Substitutions in an antibody Fv against a Bacillota sigma-70 region 4 subfamily protein

An arginine in a loop of the target was held from both sides of the starting antibody, by a heavy-chain glutamate and a light-chain backbone hydrogen bond. The target was a sigma-70 region 4 subfamily protein from Bacillota, possibly a single domain of it. All structures and binding effects here were computed, and none was measured.

Target sequence: MTDDILYRRYLGGDEDSLSALMERHGDKLTLYLDGCLHDLHESEDLMIEVFAYLIAKQPRIRDGGFRAYLYRSARRPTASAPRCGNTTGRAAGLGSC

Starting Fv: VH: QVQLLESGAVLARPGTSVKISCKASGFDITKYIMHWVKQRPGQGLEWIGGNRPGSGETMYDPKFQGRVTITADTSTSTVFMELSSLRSEDTAVYYCARVEGGVGSYWGQGTLVTVSS VL: DIQMTQSPSSLSASVGDRVTITCKASQDVNDWVSWYQQKPEKAPKSLIYYTNKLEDGVPSRFSGSGSGTDYTLTISSLQPEDFATYYCLQGFNYPWTFGGGTKVEIK

This is the structural model for those sequences.
């Protein structure tokens, strides 16, 4: 089942489909964040916050864009902690961490 | 077989409240957002709001905020819409629906509410 | 609120005609547009979701297209049972909003 189908089912009310997306993507996103933050606990917390944002806002993501949306959400600055990334805006993605 | 069965027609006086039920069969309502749609006689469709019965989360069109309450009883697989402070313009057919794309779409038969002095 | 401007408000066509109904959104709705058919005294029936995905059991003569603000429902060969009113709906942002409807009459 594709990310798009699971996410549409979540948007339709199936919370288990969001849990399935978290199981599919959660560890990879955590490892990506750990490469930046060098703190696995903080990285897991941030990964959970990304999925909590999907619960709070339920954004209507274009088909094919779910994974990019997740990683973009994780790189977004917050008031409580800086995101993995680079303050100059140089776009290397994983290399900025 | 997915079915949504709404409660019967209601005749109400202005300033009172009505509560419409929508009983679901053939699916688990905790897996779906349930929506409500208004249609005045001879007019188009108007979204009122909905809820996630699994969590209790609600969403309403601001035009109905403060007068509409959408609830669910998951033990009877039933959602409810209560509309208060009834006015003549509330005379309409009210549909419950499961309309999110990708998972199918089903509509109740509609409940006629008539508000008369 | 996102407005959905549906046109035409009514049309007459013959069996076999190609019918096109349009909806224009007041802002980009990211392909989150669905289409409904309603016959007199009946509940609406879902036809199409996410711009161009056909609901189960809906005949293949129905199709949807569009992007951004401009969306279209097409009936490739109108049949007598297609006499109805059609509505678009944006599901991108709450509150969800319907188009004003298009009444299709068979000549």

Antibody residues carry H: or L: and are numbered sequentially along each chain; unprefixed residues belong to the target. The arginine, Arg60, lay in the loop stretch from Gln58 to Asp63. The rest of the site ran from Arg8 to Asp16, helical apart from a turn at Gly13 and Asp14. Each mutant was built on the incumbent, the best design up to then.

Mutant 1. With H:Gly54 to Arg, L:Trp32 to Tyr and L:Phe92 to Asp, predicted binding got better. In CDR-H2, H:Arg54 formed a salt bridge with Asp16, where glycine had made no steady contact. In CDR-L1, L:Tyr32 kept tryptophan's contacts with Leu11 and Arg60, added Arg8 and Ile61, and hydrogen-bonded to the Ile61 backbone. These gains presumably outweighed thinner contact with Arg60 at L:92 and the lost bond from L:Asn30 to the Arg60 backbone. All three substitutions were carried forward.

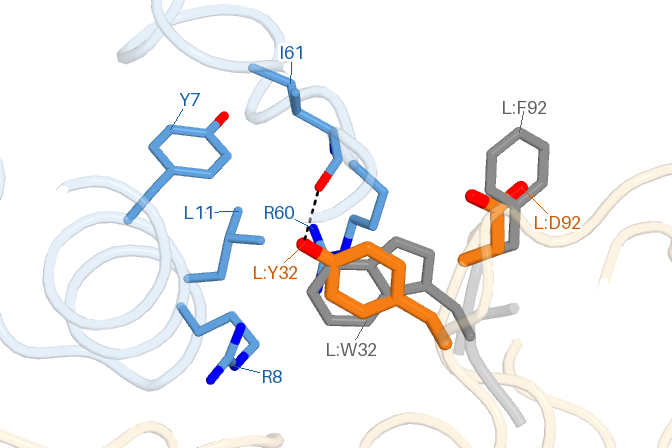
L:Trp32 to Tyr and L:Phe92 to Asp near Arg8, Leu11, Arg60 and Ile61, with old side chains gray, new ones orange and target residues blue. These views use one predicted model apiece and draw its polar contacts as dashes; a bond that most other predictions lack is treated as absent in the text.

Mutant 2. H:Gly101 to Asp with L:Val33 to Leu: a worse predicted binder. In CDR-H3, aspartate only grazed Arg8, as glycine had, forming no salt bridge. Neither residue at L:33 steadily touched the target, and L:Lys53 no longer sat near the like-charged Arg8. The contacts did not explain the decline.

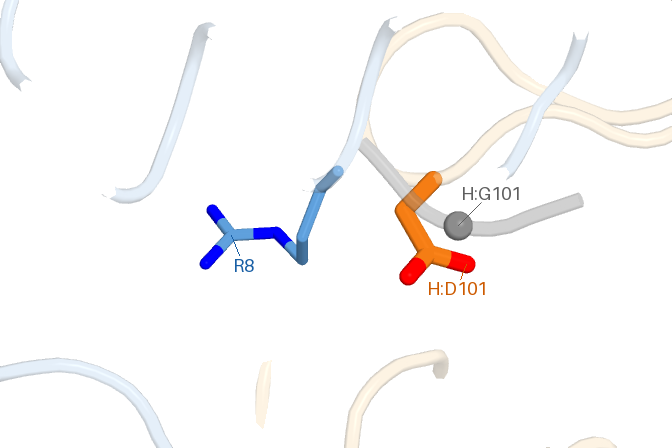
H:Gly101 to Asp beside Arg8.

Mutant 3. H:Gly102 to Met, L:Asn30 to Ser and L:Asp31 to Ser were flagged as probably binding far more loosely than the incumbent. The complex could not be modelled reliably. L:Asn30 had hydrogen-bonded to Arg62 and L:Asp31 had brushed it, so serines may have fallen short. Methionine also added bulk where glycine had made no steady contact.

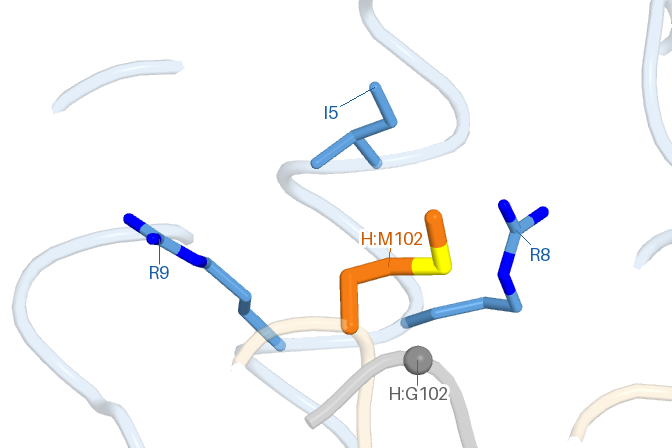
H:Gly102 to Met near Ile5, Arg8 and Arg9.

Mutant 4. H:Tyr32 to Lys, H:Glu100 to Asp and L:Gly91 to Phe were evaluated together, and the predicted binder was far looser, with no dependable placement. H:Tyr32 had only skimmed Gly12 and Gly13, but the other two had held Arg60. A shorter acid may have missed the salt bridge, and phenylalanine may have crowded the backbone bond.

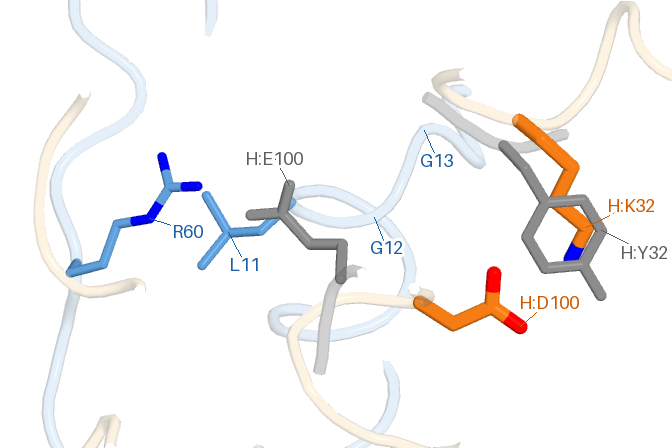
H:Glu100 to Asp and H:Tyr32 to Lys near Gly12, Gly13 and Arg60, overlaid on the incumbent's pose.

Mutant 5. The form with H:Glu100 to Trp, H:Gly101 to Tyr and L:Tyr50 to Lys was predicted to perform far worse, and its position was uncertain. It removed the acid paired with Arg60 and put two large rings in CDR-H3. In CDR-L2, tyrosine had rested against Arg8 and Asp63 and hydrogen-bonded to the Asp63 backbone; lysine risked repelling Arg8.

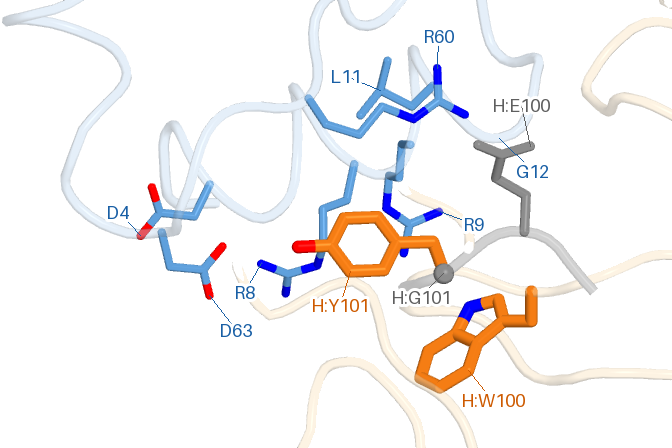
H:Glu100 to Trp and H:Gly101 to Tyr near Arg8, Gly12 and Arg60, overlaid on the incumbent's pose.

Mutant 6. For H:Gly101 to Asn with L:Asp92 to Ile, modelled binding got worse. Yet asparagine met Arg8 more fully, isoleucine did likewise with Arg60, and L:Asn30 regained its bond to the Arg60 backbone. The contacts offered no explanation, though the loop may have needed glycine's flexibility at H:101.

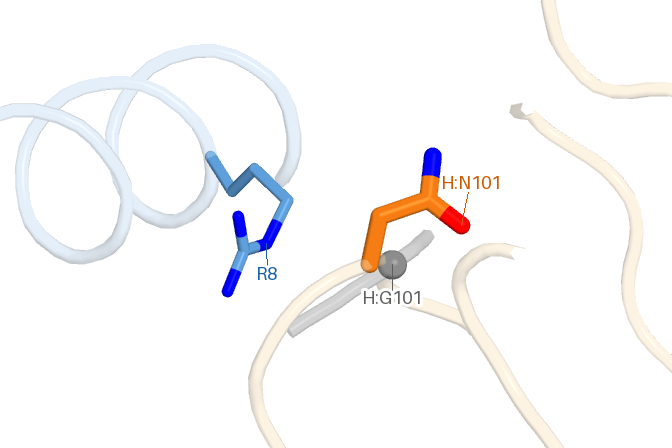
H:Gly101 to Asn beside Arg8.

Mutant 7. H:Arg52 to Lys with L:Tyr50 to Leu: a far worse predicted binder, lacking a credible bound arrangement. H:Arg52 had linked the Tyr10 backbone, Glu15 and Gln58, a network that lysine's single amino group probably could not reproduce. Leucine lacked both the ring and the hydroxyl that tyrosine had presented to Arg8 and Asp63.

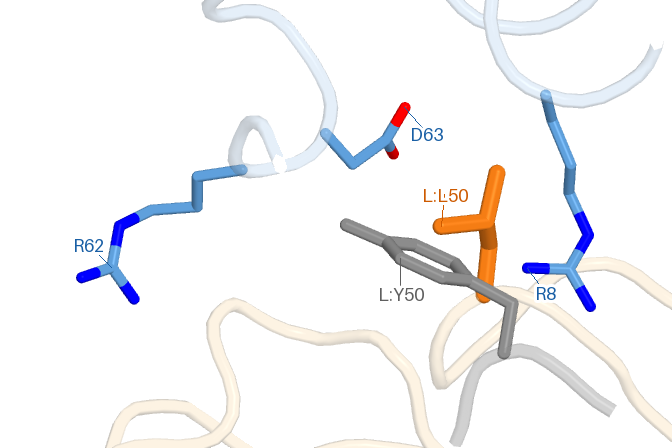
L:Tyr50 to Leu near Arg8, Arg62 and Asp63.

Mutant 8. H:Ile33 to Val with H:Gly102 to Ala was flagged as probably tighter than the incumbent. In CDR-H1, valine preserved the contact and backbone hydrogen bond with Gly12. Alanine, unlike glycine, lay against Arg8 and bonded to it through its own backbone. H:Arg52 also gained the Leu11 backbone and H:Arg54 touched Glu15, suggesting a closer fit overall. Both substitutions were kept.

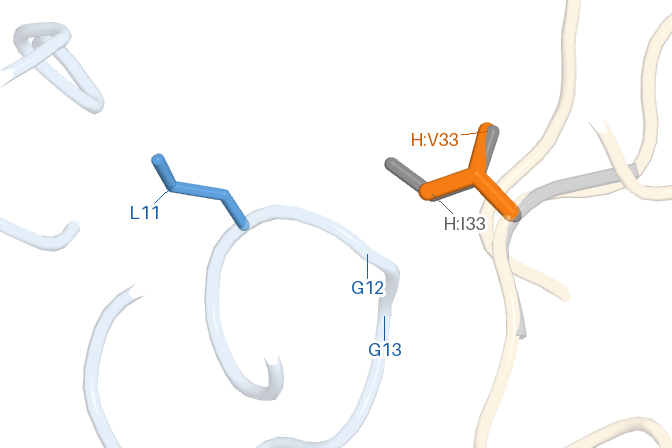
H:Ile33 to Val near Leu11, Gly12 and Gly13.

Mutant 9. H:Ala102 to Gln, L:Asn30 to Glu and L:Tyr49 to Asp together gave a far looser predicted binder that could not be placed with confidence. The replaced residues had bonded to Arg8, bonded to Arg62 and, from the framework, grazed Arg8, respectively. Adding acids near arginines was not enough, and glutamine may have been too large for alanine's space.

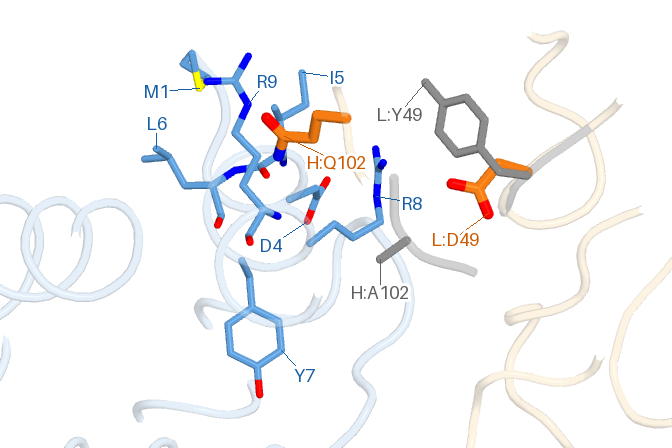
H:Ala102 to Gln and L:Tyr49 to Asp near Ile5, Arg8 and Arg9, overlaid on the incumbent's pose.

Mutant 10. The form with L:Asn30 to Ser and L:Asp31 to Gly performed far worse in prediction, yielding no trustworthy complex. Both original side chains had contacted Arg62, the asparagine through a hydrogen bond. With nothing else changed, this implicated the pair, though neither residue individually.

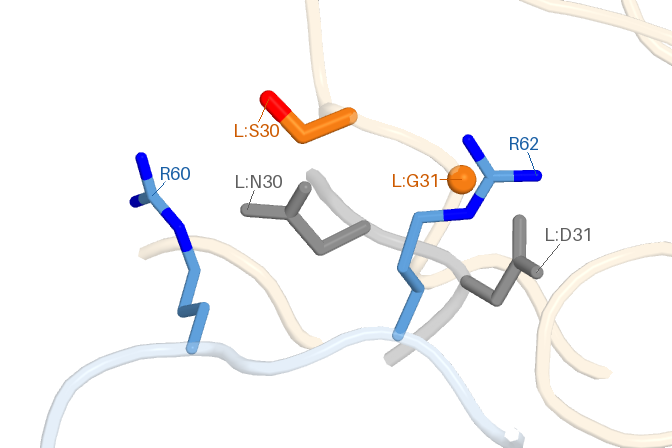
L:Asn30 to Ser and L:Asp31 to Gly near Arg60 and Arg62.

Mutant 11. With L:Asp28 to Leu, L:Tyr49 to Phe and L:Tyr50 to Trp, expected binding got far worse and the binding mode was unresolved. Leucine could not continue aspartate's salt bridge with Arg62. L:Tyr49 had been peripheral to Arg8, while tryptophan at L:50 stayed aromatic but may have fitted Arg8 and Asp63 poorly.

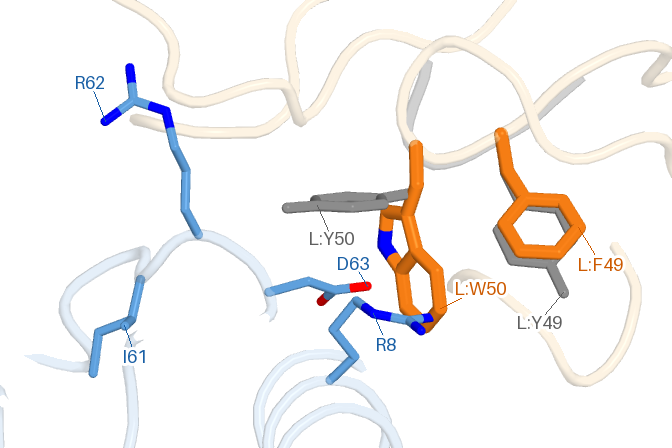
L:Tyr50 to Trp and L:Tyr49 to Phe near Arg8 and Asp63, overlaid on the incumbent's pose.

Mutant 12. L:Tyr50 to Arg with L:Gly91 to Tyr: a far worse predicted binder, without a reliable model. Arginine put positive charge where tyrosine had met Arg8 and Asp63. In CDR-L3, the new ring may have obstructed the backbone's approach to Arg60.

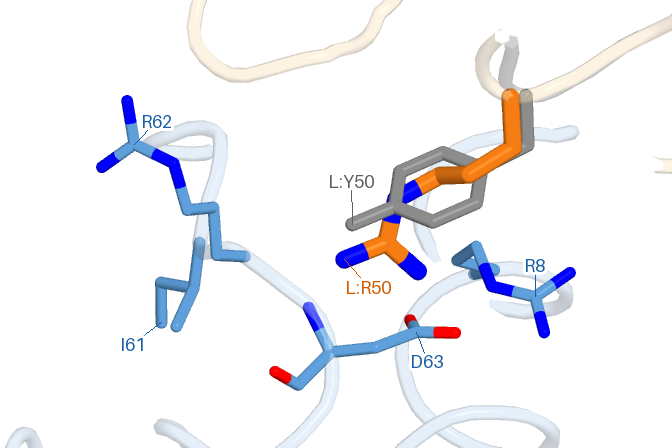
L:Tyr50 to Arg near Arg8, Arg62 and Asp63, overlaid on the incumbent's pose.

Mutant 13. H:Tyr32 to Phe, H:Arg52 to Tyr and L:Tyr50 to Phe were flagged as probably far looser, with the docking uncertain. H:Tyr32 had been marginal at Gly12 and Gly13. Replacing H:Arg52 removed the charge facing Glu15 and the donors serving Tyr10, Leu11 and Gln58. Phenylalanine at L:50 lacked the hydroxyl that likely bonded to Asp63.

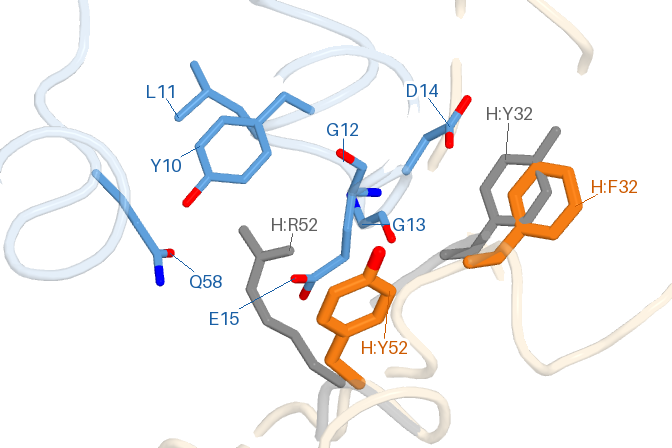
H:Arg52 to Tyr and H:Tyr32 to Phe near Tyr10, Gly12, Glu15 and Gln58, overlaid on the incumbent's pose.

Mutant 14. Evaluating L:Tyr32 to Trp with L:Trp96 to Thr gave a far looser predicted binder. The restored tryptophan touched Arg8, Leu11 and Arg60 but lost Ile61 and the bond to its backbone. Threonine gave up a faint contact with Arg60. H:Ala102 also left Arg8 and H:Val103 left Arg9, so the disturbance apparently spread into CDR-H3.

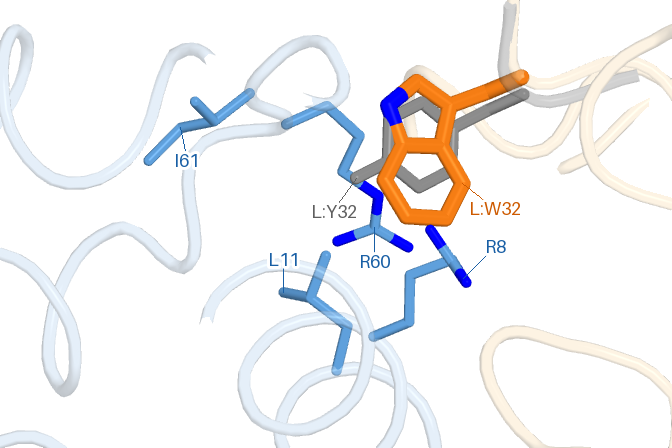
L:Tyr32 to Trp near Arg8, Leu11, Arg60 and Ile61.

Mutant 15. The form with L:Asn30 to Tyr and L:Tyr32 to Asn was computed to perform far worse, and no convincing complex emerged. The swap replaced a hydrogen-bond partner of Arg62 with a bulky ring. It also left a side chain probably too short to span Arg8, Leu11, Arg60 and Ile61.

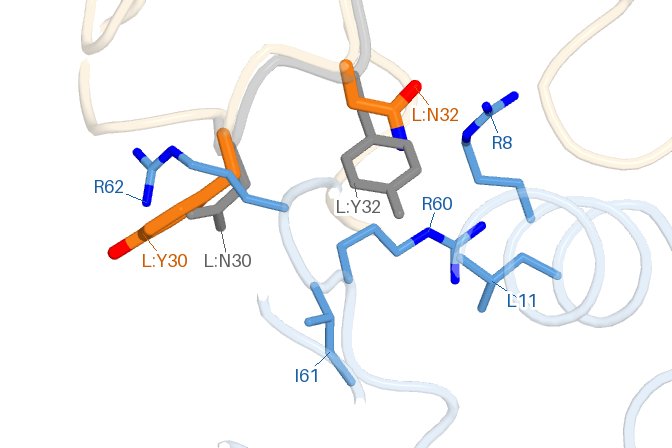
L:Tyr32 to Asn and L:Asn30 to Tyr near Leu11, Ile61 and Arg62, overlaid on the incumbent's pose.

Mutant 16. With L:Tyr32 to Phe and L:Gly91 to Trp, predicted binding got far worse and the orientation was unreliable. Phenylalanine lacked the hydroxyl that presumably reached the Ile61 backbone, while tryptophan added bulk at the backbone bond to Arg60. Either could have been responsible.

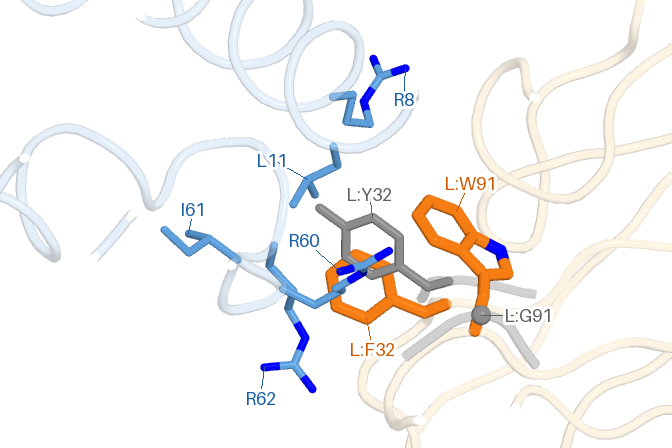
L:Tyr32 to Phe and L:Gly91 to Trp near Arg60 and Ile61, overlaid on the incumbent's pose.

Mutant 17. H:Ser55 to Thr with L:Trp96 to Phe: a better predicted binder. Threonine, one methyl group larger, settled against Glu15, which serine had only skimmed. Phenylalanine stayed at the fringe of Arg60, like tryptophan. The Glu15 contact was the visible gain, though the two effects were not separated. Both substitutions were carried forward.

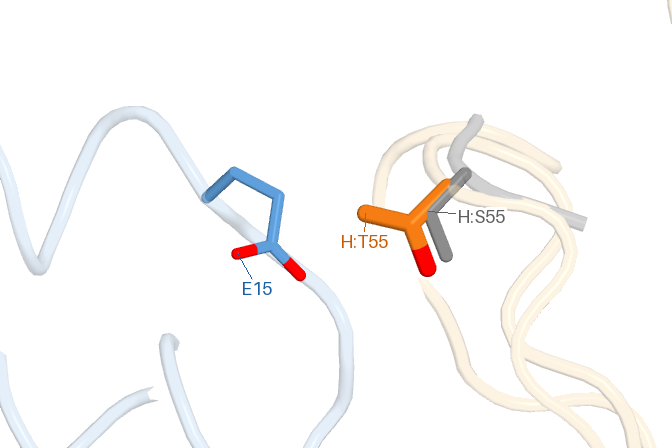
H:Ser55 to Thr beside Glu15.

Mutant 18. H:Val99 to Glu with L:Gly91 to Leu was flagged as probably far looser than the incumbent. Glutamate reached Gly12, which valine had not, and leucine retained the backbone bond to Arg60. However, H:Glu100 lost contact with Leu11 and Gly12, and H:Lys31 no longer rested against Asp14. The added bulk or charge may have shifted the heavy chain.

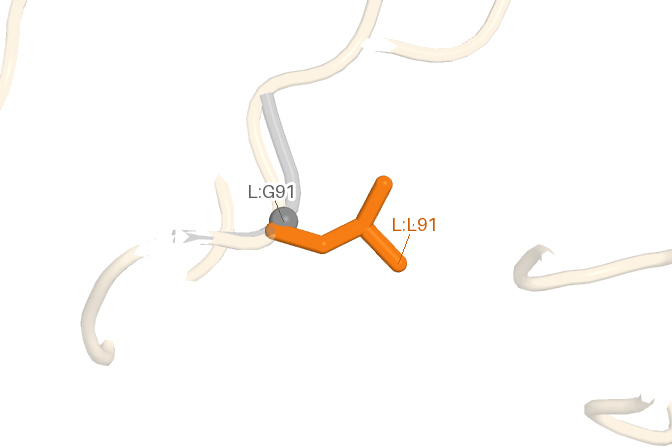
L:Gly91 to Leu, with no target residue near enough to be drawn.

Mutant 17 was the best overall, combining the substitutions of mutants 1, 8 and 17. Its interface was modelled with confidence, and its predicted binding was far better than the starting Fv's.

Final Fv: VH: QVQLLESGAVLARPGTSVKISCKASGFDITKYVMHWVKQRPGQGLEWIGGNRPRTGETMYDPKFQGRVTITADTSTSTVFMELSSLRSEDTAVYYCARVEGAVGSYWGQGTLVTVSS VL: DIQMTQSPSSLSASVGDRVTITCKASQDVNDYVSWYQQKPEKAPKSLIYYTNKLEDGVPSRFSGSGSGTDYTLTISSLQPEDFATYYCLQGDNYPFTFGGGTKVEIK

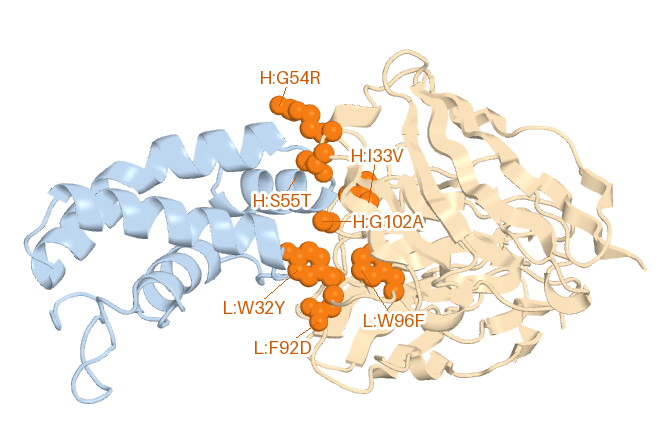
The final complex, with the target pale blue, the antibody pale orange and side chains that differ from the start as orange spheres.

The predictions favored complementary charges and well-placed hydrogen bonds, although substitutions always came in groups, so single-position preferences remained inferences. The acidic patch of Asp14, Glu15 and Asp16 suited the long basic side chains of H:Lys31, H:Arg52 and H:Arg54, with H:Thr55 alongside. H:Arg52 also tied in Gln58 and the Tyr10 and Leu11 backbones. Arg60 suited a full-length acid at H:100 and glycine at L:91, while Arg62 suited the acidic and amide side chains of L:Asp28, L:Asn30 and L:Asp31.

Tyrosines at L:32 and L:50 supplied both ring contact and hydrogen bonds to the loop backbone, at Ile61 and Asp63. Near Gly12 and Arg8, compact residues were favored: H:Val33, H:Gly101 and H:Ala102. The predictions argued against replacing either tyrosine or H:Arg52, trimming the partners of Arg60 and Arg62, or putting large side chains at L:91, H:101 and H:102.